# Designing a minibinder against an Actinomycetes membrane lipoprotein

The target is a membrane lipoprotein from Actinomycetes.

Target sequence: MTRSRSTAIVALTALLALAGCAGRAGAGEAATRDEIARWSEPAGIAPELVHVTTVDGFDLATQSVGVSGGDGMAAAWVGTGTGGVGTVLLRADRYPDASAVPCADLPDSSEPVLRCSLTRGDVHVVLEGEGVEAAVLRAAADAVRVPGADELAHLFSEVQVAGPPVERGDLPPHGDGAPGDAPGAGG

Starting binder sequence: MAKLNIYRYDGSKAEIELKEEDLENITKEDILEILEEYGIKDVVVVFYKYYDKDGNLVIPIFHFPKN

Structure prediction before any mutation:
């Protein structure tokens, strides 16, 4: 005795003509050179050298952001908890650092400090990781990008007007007894 | 001057003025003494920044992993 049942496969026709999901155009798009320049130029940073990364469980240390190597950029990401403990320092510059291996070639290592380099167009980026595994630093390298416009206010939120004393040969002398010895309350 | 930027395990931040003038030679032990003086505990990372004599930004970073 055989029973046969025809099971009609009802294809649910969901109207997914959602090409109007334009959210990808806003939040994920790199900022224009002009948008970056409004933030970076007062800081002494060339707009084309402004780069960021993403490190899972790490936060940008906004007070670390500043001009480096003439008109390049430095910034650090800090991990303090469940996402990991450590730092990733980024430097973006016009000149390569021959002492750093390419990040794609960074071997796994238990060394306390790891360093590697990458390029983005004509920009040379060096990453230095302390307390992080090589896989974290390689992932940070892959994530290096031009920030989106929505990231710029935060990135530059604690940057001072930069003016590194390039070619300063006459540093002021330093004594142990600096004036303004207001102890304890500093902050 | 330079400011000491302090990150704690709960994610909170603190800042204190760094009174040292020889910023190139501050040791981890010096940082520990400063933290003890201000009674700051549960620190995971401390950093400050300065420009060296060639105009390069330097960011010394000190880690304090939990035992």
């Amino acid at each position: 005795m055989t029973r046969s049942r025809s099971t009609a496969i009802v294809a649910l026709t969901a109207l997914l003509a959602l090409a109007g999901c334009a959210g990808r155009a806003g939040a994920g798009e790199a900022a224009t050179r002009d948008e970056i320049a409004r933030w970076s130029e007062p800081a002494g940073i060339a707009p084309e050298l402004v780069h960021v990364t993403t490190v899972d469980g790490f936060d940008l240390a906004t007070q670390s952001v500043g001009v480096s190597g003439g008109d390049g950029m430095a910034a650090a990401w800090v991990g303090t908890g469940t996402g990991g403990v450590g730092t990733v320092l980024l430097r973006a510059d016009r000149y390569p650092d021959a002492s750093a291996v390419p990040c794609a070639d960074l071997p796994d290592s238990s060394e306390p400090v790891l360093r590697c380099s990458l390029t983005r167009g004509d920009v040379h980026v060096v990453l230095e990781g302390e307390g992080v595994e090589a896989a974290v630093l390689r992932a940070a390298a892959d994530a290096v990008r031009v920030p989106g416009a929505d990231e710029l206010a935060h990135l530059f939120s604690e940057v001072q007007v930069a003016g590194p004393p390039v070619e300063r040969g006459d540093l002021p002398p330093h004594g142990d007894g600096a004036p303004g010895d207001a102890p304890g309350a500093g902050g | 001057m330079a400011k000491l930027n302090i990150y704690r395990y709960d994610g909170s931040k603190a800042e204190i003025e760094l009174k040292e003038e020889d910023l190139e030679n501050i040791t981890k032990e010096d940082i520990l003494e400063i933290l003890e003086e201000y009674g700051i505990k549960d620190v995971v990372v401390v950093f400050y920044k300065y420009y060296d004599k060639d105009g390069n930004l330097v960011i010394p970073i000190f880690h304090f992993p939990k035992n």

All structures and binding effects here are computed, and only experiments could confirm them.

## 1. I16->S and K19->Q

With I16->S and K19->Q in the binder, predicted binding is essentially unchanged. Neither position holds a steady contact with the target before or after, which may explain the tolerance, although the binder shifts and its L57 leaves target S68. The starting design remains the parent sequence.

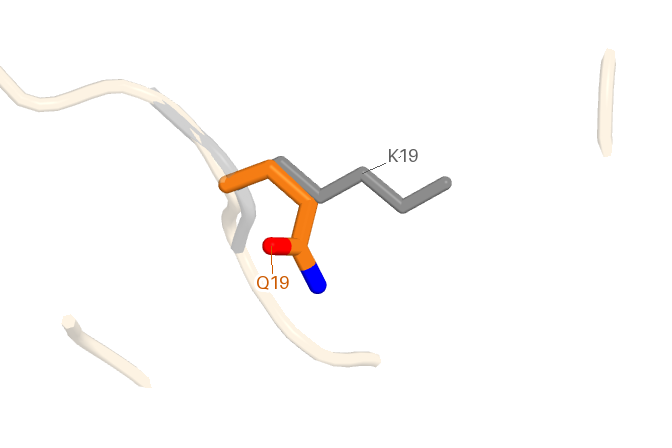
K19->Q, with the old binder overlaid on the new pose, the old side chain gray and the new one orange; target residues, blue in other close-ups, are too distant to appear. These views use one predicted model apiece and draw its polar contacts as dashes; a bond that most other predictions lack is treated as absent in the text.

## 2. E21->F and V44->N

E21->F with V44->N leaves predicted affinity about level, so neither is kept. Binder position 21 has no lasting contact either way. Binder V44 rests against target T80 and V85, whereas asparagine hydrogen-bonds to the target's G79 backbone. That bond may offset the lost packing, which includes binder Y7 against target T80.

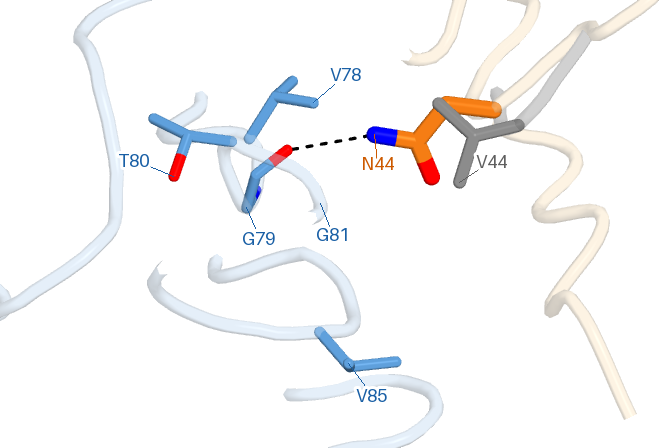
V44->N beside target V78, G79, T80, G81 and V85.

## 3. Y7->G and Y9->K

Y7->G and Y9->K weaken the modelled interaction and are discarded. In the parent, binder Y7 lies against target A61, V78 and T80, while Y9 only grazes T80 and V85. The variant cannot be placed reliably, but glycine plausibly leaves this partly hydrophobic patch uncovered and loosens the binder's first strand.

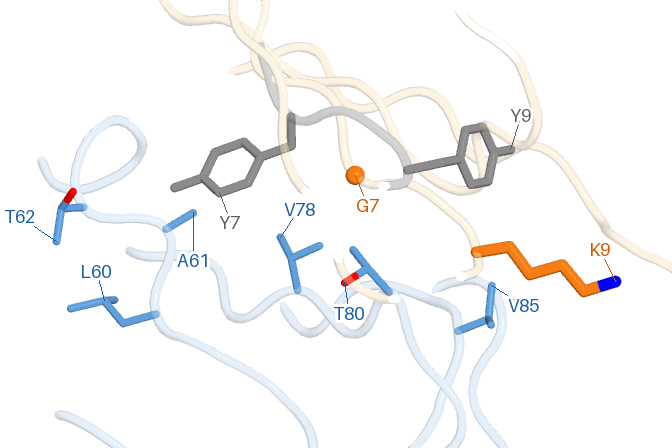
Y7->G and Y9->K near target A61, V78, T80 and V85.

## 4. E15->L and I59->M

Combining E15->L with I59->M greatly increases predicted affinity, and this design becomes the parent sequence. Binder E15 hydrogen-bonds to target Q63 but sits near the negative charge of target E158. Leucine packs against that same glutamine with no charge to repel.

In a binder loop, I59 only skims target S64, A74 and L89, while the longer, flexible methionine settles against S64. The pose shifts, and binder Y7 loses target A61. Less repulsion and closer packing could both contribute, but their effects are not separated.

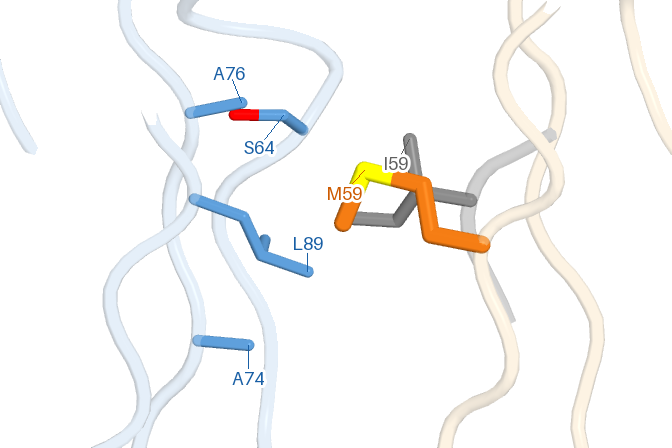
I59->M among target S64, A74, A76 and L89.

## 5. L15->E and H63->Q

After L15->E and H63->Q, predicted binding is sharply reduced, and the parent stands. Binder position 15 gives up its packing against target Q63 and again brings a negative charge near target E158. On the binder's sixth strand, glutamine keeps histidine's hydrogen bond to target T87 and bonds to the E130 backbone, but no longer packs against G86 or T87. Renewed repulsion is a plausible cause, though either substitution could matter.

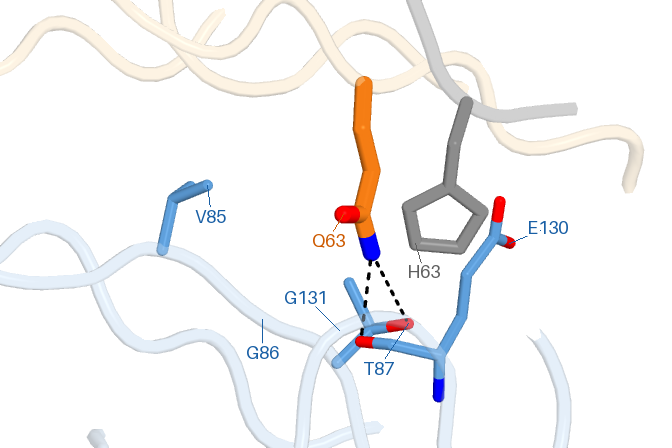
H63->Q beside target V85, G86, T87, E130 and G131.

## 6. L15->R and V45->S

The modelled interaction gets much weaker with L15->R and V45->S, so both are dropped. Arginine might seem a good partner for target E158, but no dependable pose emerges to support that idea. The pair replaces hydrophobic side chains at the interface: binder L15 meets target Q63, and binder V45 meets target V78 and T87. Small, polar serine probably fills valine's space poorly.

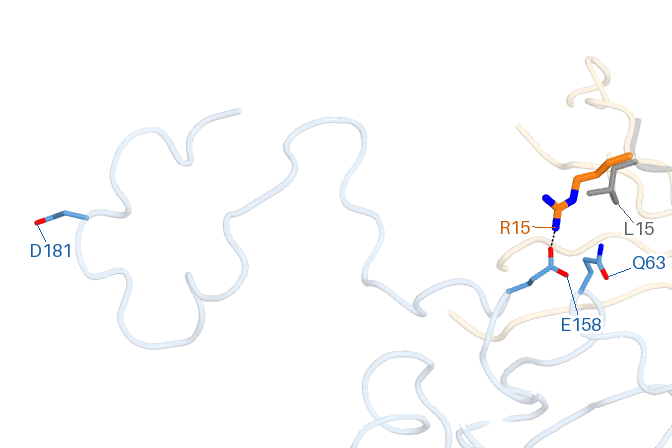
L15->R with target Q63, E158 and D181.

## 7. N5->S and L57->F

N5->S and L57->F decrease predicted affinity steeply and are not kept. The local contacts do not explain why. Serine retains asparagine's packing against target Q63 and adds a hydrogen bond, while phenylalanine reaches target V67 and A74 as well as leucine's partner, S68. However, the binder shifts and its V45 loses target T87, so local gains may come at the expense of overall fit.

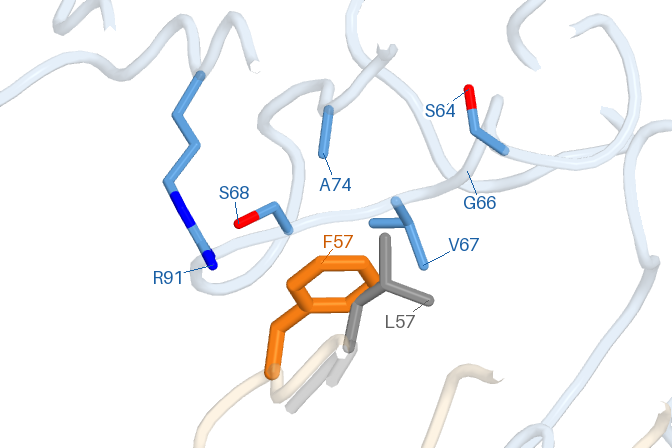
L57->F near target G66, V67, S68, A74 and R91.

## 8. K3->G and L57->I

Pairing K3->G with L57->I greatly reduces predicted binding, leaving the parent in place. Binder position 3 makes no persistent target contact, though glycine could destabilize its strand. As the pose changes, binder residue 57 moves from target S68 to Q160, and binder V45 separates from target V78. Isoleucine branches closer to the backbone than leucine, so shape may matter even at equal size.

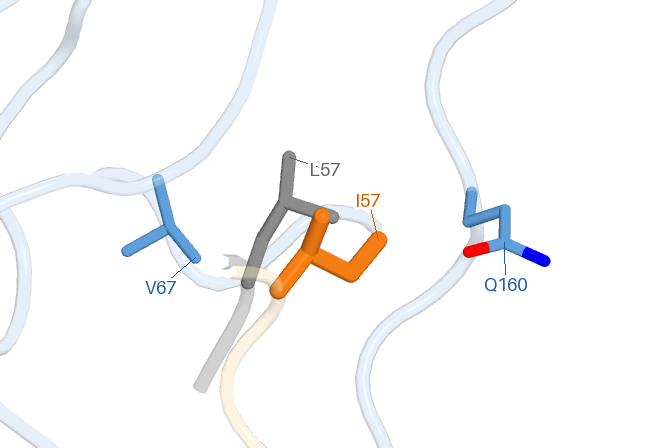
L57->I with target V67 and Q160, the old binder overlaid on the new pose.

## 9. L15->Y and L57->N

L15->Y and L57->N give a far weaker modelled interaction and are set aside. Tyrosine loses leucine's contact with target Q63 and finds no stable replacement. Binder residue 57 trades packing against target S68 for a backbone hydrogen bond with target R91. Binder Y7 regains target A61, but these gains apparently do not compensate for replacing the leucines.

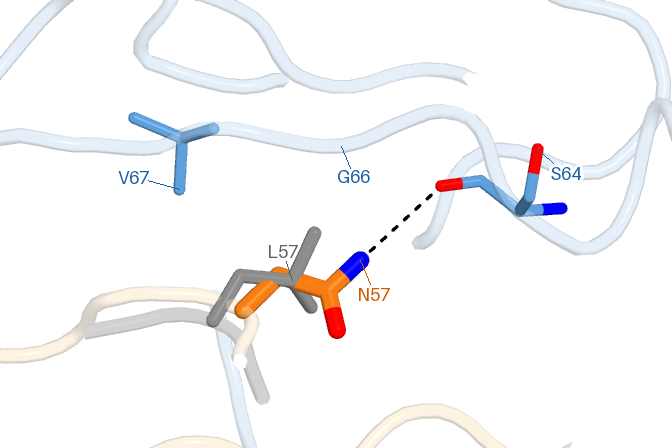
L57->N with target S64, G66 and V67, the old binder overlaid on the new pose.

## 10. E37->V and I61->L

With E37->V and I61->L, predicted affinity decreases greatly, and the parent is retained. Binder E37 lies in a helix without steady target contact, and binder I61 only brushes target T87. These contacts cannot account for so large a loss, and the variant's placement is uncertain. An effect on the binder's own fold is possible.

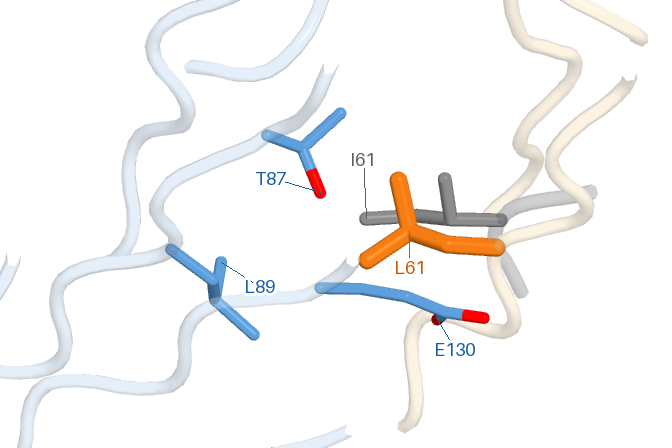
I61->L near target T87, L89 and E130.

## 11. N5->H and H63->Y

Predicted binding is much reduced by N5->H and H63->Y, and neither carries forward. In the parent, binder N5 touches target Q63, while binder H63 fits against target G86, T87 and E130, hydrogen-bonding to T87 and E130. Larger rings may crowd these polar sites, but the variant has no reliable pose to confirm this.

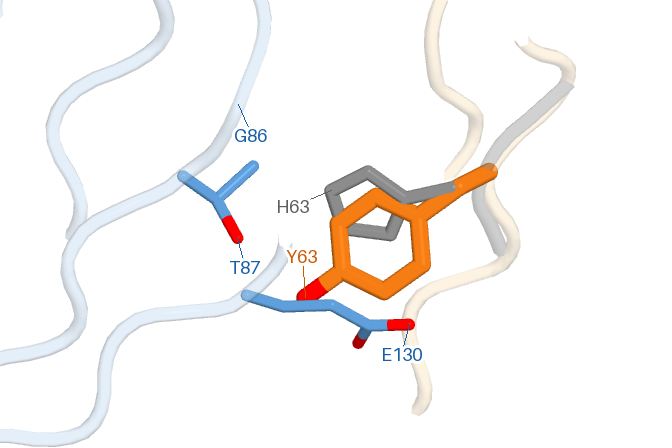
H63->Y beside target G86, T87 and E130, with the variant overlaid on the parent's pose.

## 12. V44->A and H63->Q

V44->A and H63->Q strengthen the modelled interaction, giving a new parent sequence. Alanine preserves valine's contacts with target T80 and V85 using less bulk. In the shifted pose, binder Q63 packs against target V85, G86 and E130 and hydrogen-bonds to T87 and the E130 backbone. The smaller residue at 44 may let glutamine settle against V85, though neither substitution is tested alone.

H63->Q also appears in design 5, which suggests that L15->E is the likelier liability there.

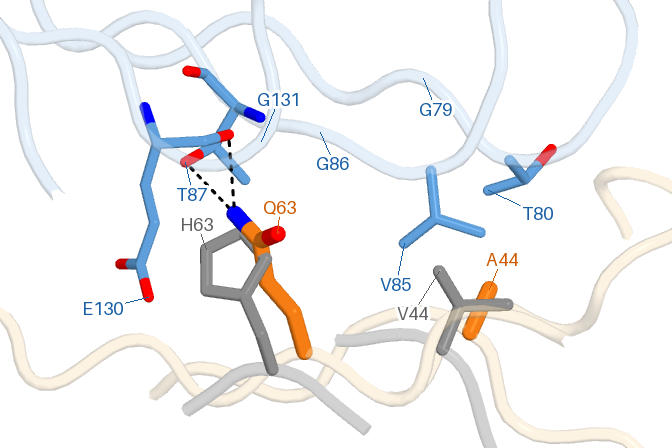
V44->A and H63->Q with target T80, V85, G86, T87 and E130.

## 13. Y7->E and Y9->E

Introducing Y7->E and Y9->E sharply decreases predicted affinity, so the tyrosines stay. In the parent, binder Y7 covers target A61, V78 and T80, and binder Y9 now rests on target V85. No trustworthy pose is found for the variant. Burying glutamate is costly, and together with design 3 this suggests that the patch prefers substantial, uncharged side chains.

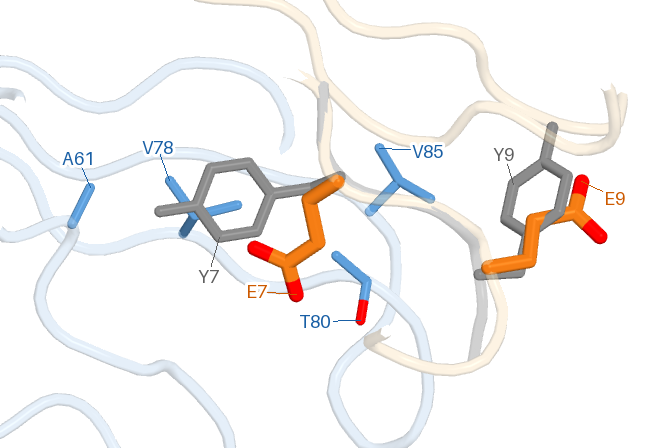
Y7->E and Y9->E near target A61, V78, T80 and V85, with the variant overlaid on the parent's pose.

## 14. F47->M and Q63->A

F47->M and Q63->A in the binder make the modelled interaction much weaker and are rejected. The ring of binder F47 spans target A61, Q63 and S64, offering a flat surface that methionine lacks. Alanine cannot reproduce glutamine's side-chain hydrogen bonds to target T87 and E130. Either loss could matter, and the new binding geometry is unresolved.

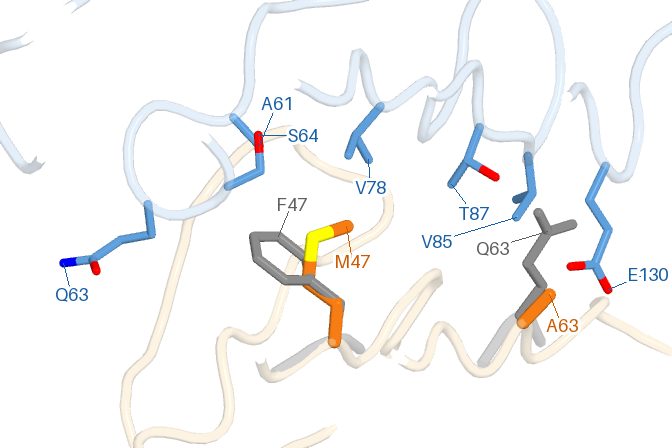
Binder F47->M and Q63->A with target A61, Q63, S64, V85, T87 and E130.

## 15. A44->F and I61->M

For A44->F with I61->M, predicted binding is strongly reduced, and the parent is kept. Binder A44 sits against target T80 and V85, where phenylalanine may be too bulky. Methionine could also disturb the packing of binder I61 against target T87. Without a credible pose, both explanations remain tentative.

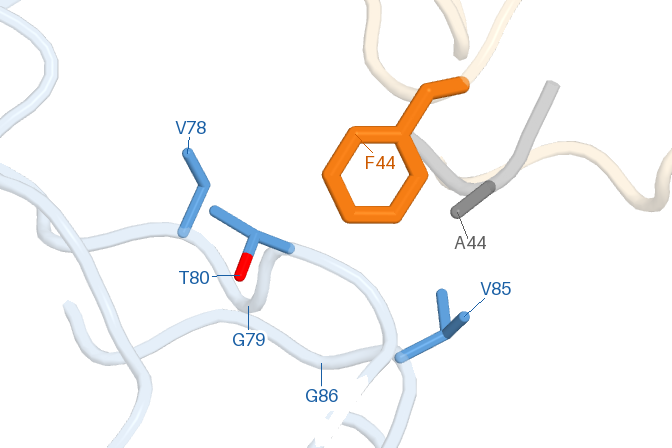
A44->F beside target V78, G79, T80, V85 and G86.

## 16. A44->E and M59->L

A44->E and M59->L bring a large decrease in predicted affinity and are not adopted. Glutamate would put a charge beside target T80 and hydrophobic V85, where alanine sits. Leucine may lack the reach that lets binder M59 contact target S64 and L89. These inferences rest on the parent, since the variant cannot be positioned with confidence.

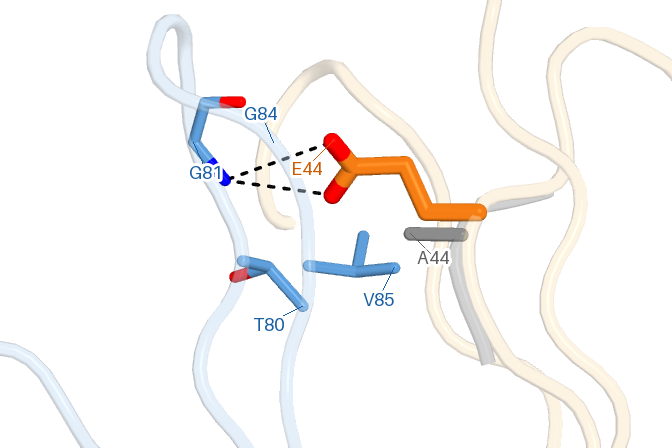
A44->E beside target T80, G81, G84 and V85.

## What the target wants from a binder

Design 12 is the best overall. It carries E15->L, V44->A, I59->M and H63->Q, with a confidently modelled interface and predicted binding far stronger than at the start.

Final binder sequence: MAKLNIYRYDGSKALIELKEEDLENITKEDILEILEEYGIKDVAVVFYKYYDKDGNLVMPIFQFPKN

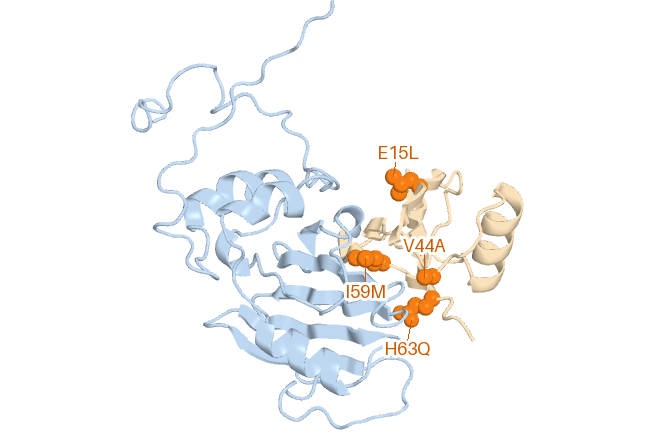
The final complex, with the target pale blue, the binder pale orange and side chains that differ from the start as orange spheres.

The predictions favor aromatic and hydrophobic side chains across the binder's strands. Binder Y7 and V45 meet the surface around target V78, F47 covers target A61, Q63 and S64, and I61 touches target T87. From the binder's loops, Y9 reaches target V85, and a long, flexible M59 reaches target S64 and L89.

Polar contacts complete the interface. Binder K49 hydrogen-bonds to the target backbone at Q63 and V65, and binder Y51 does so at V67, although neither is varied. Binder N5 rests against target Q63, while the binder's own Q63 supplies neutral hydrogen bonding to target T87 and E130.

The favored binder also has a small, uncharged residue at 44 and leucines at 15 and 57, although L15 is not among the final pose's steady contacts. The predictions disfavor negative charge near target E158, bulk or charge at binder position 44, tyrosine or alanine at 63, and removal of the interface's aromatic rings. Because every design changes a pair of residues, each single-position preference remains an inference.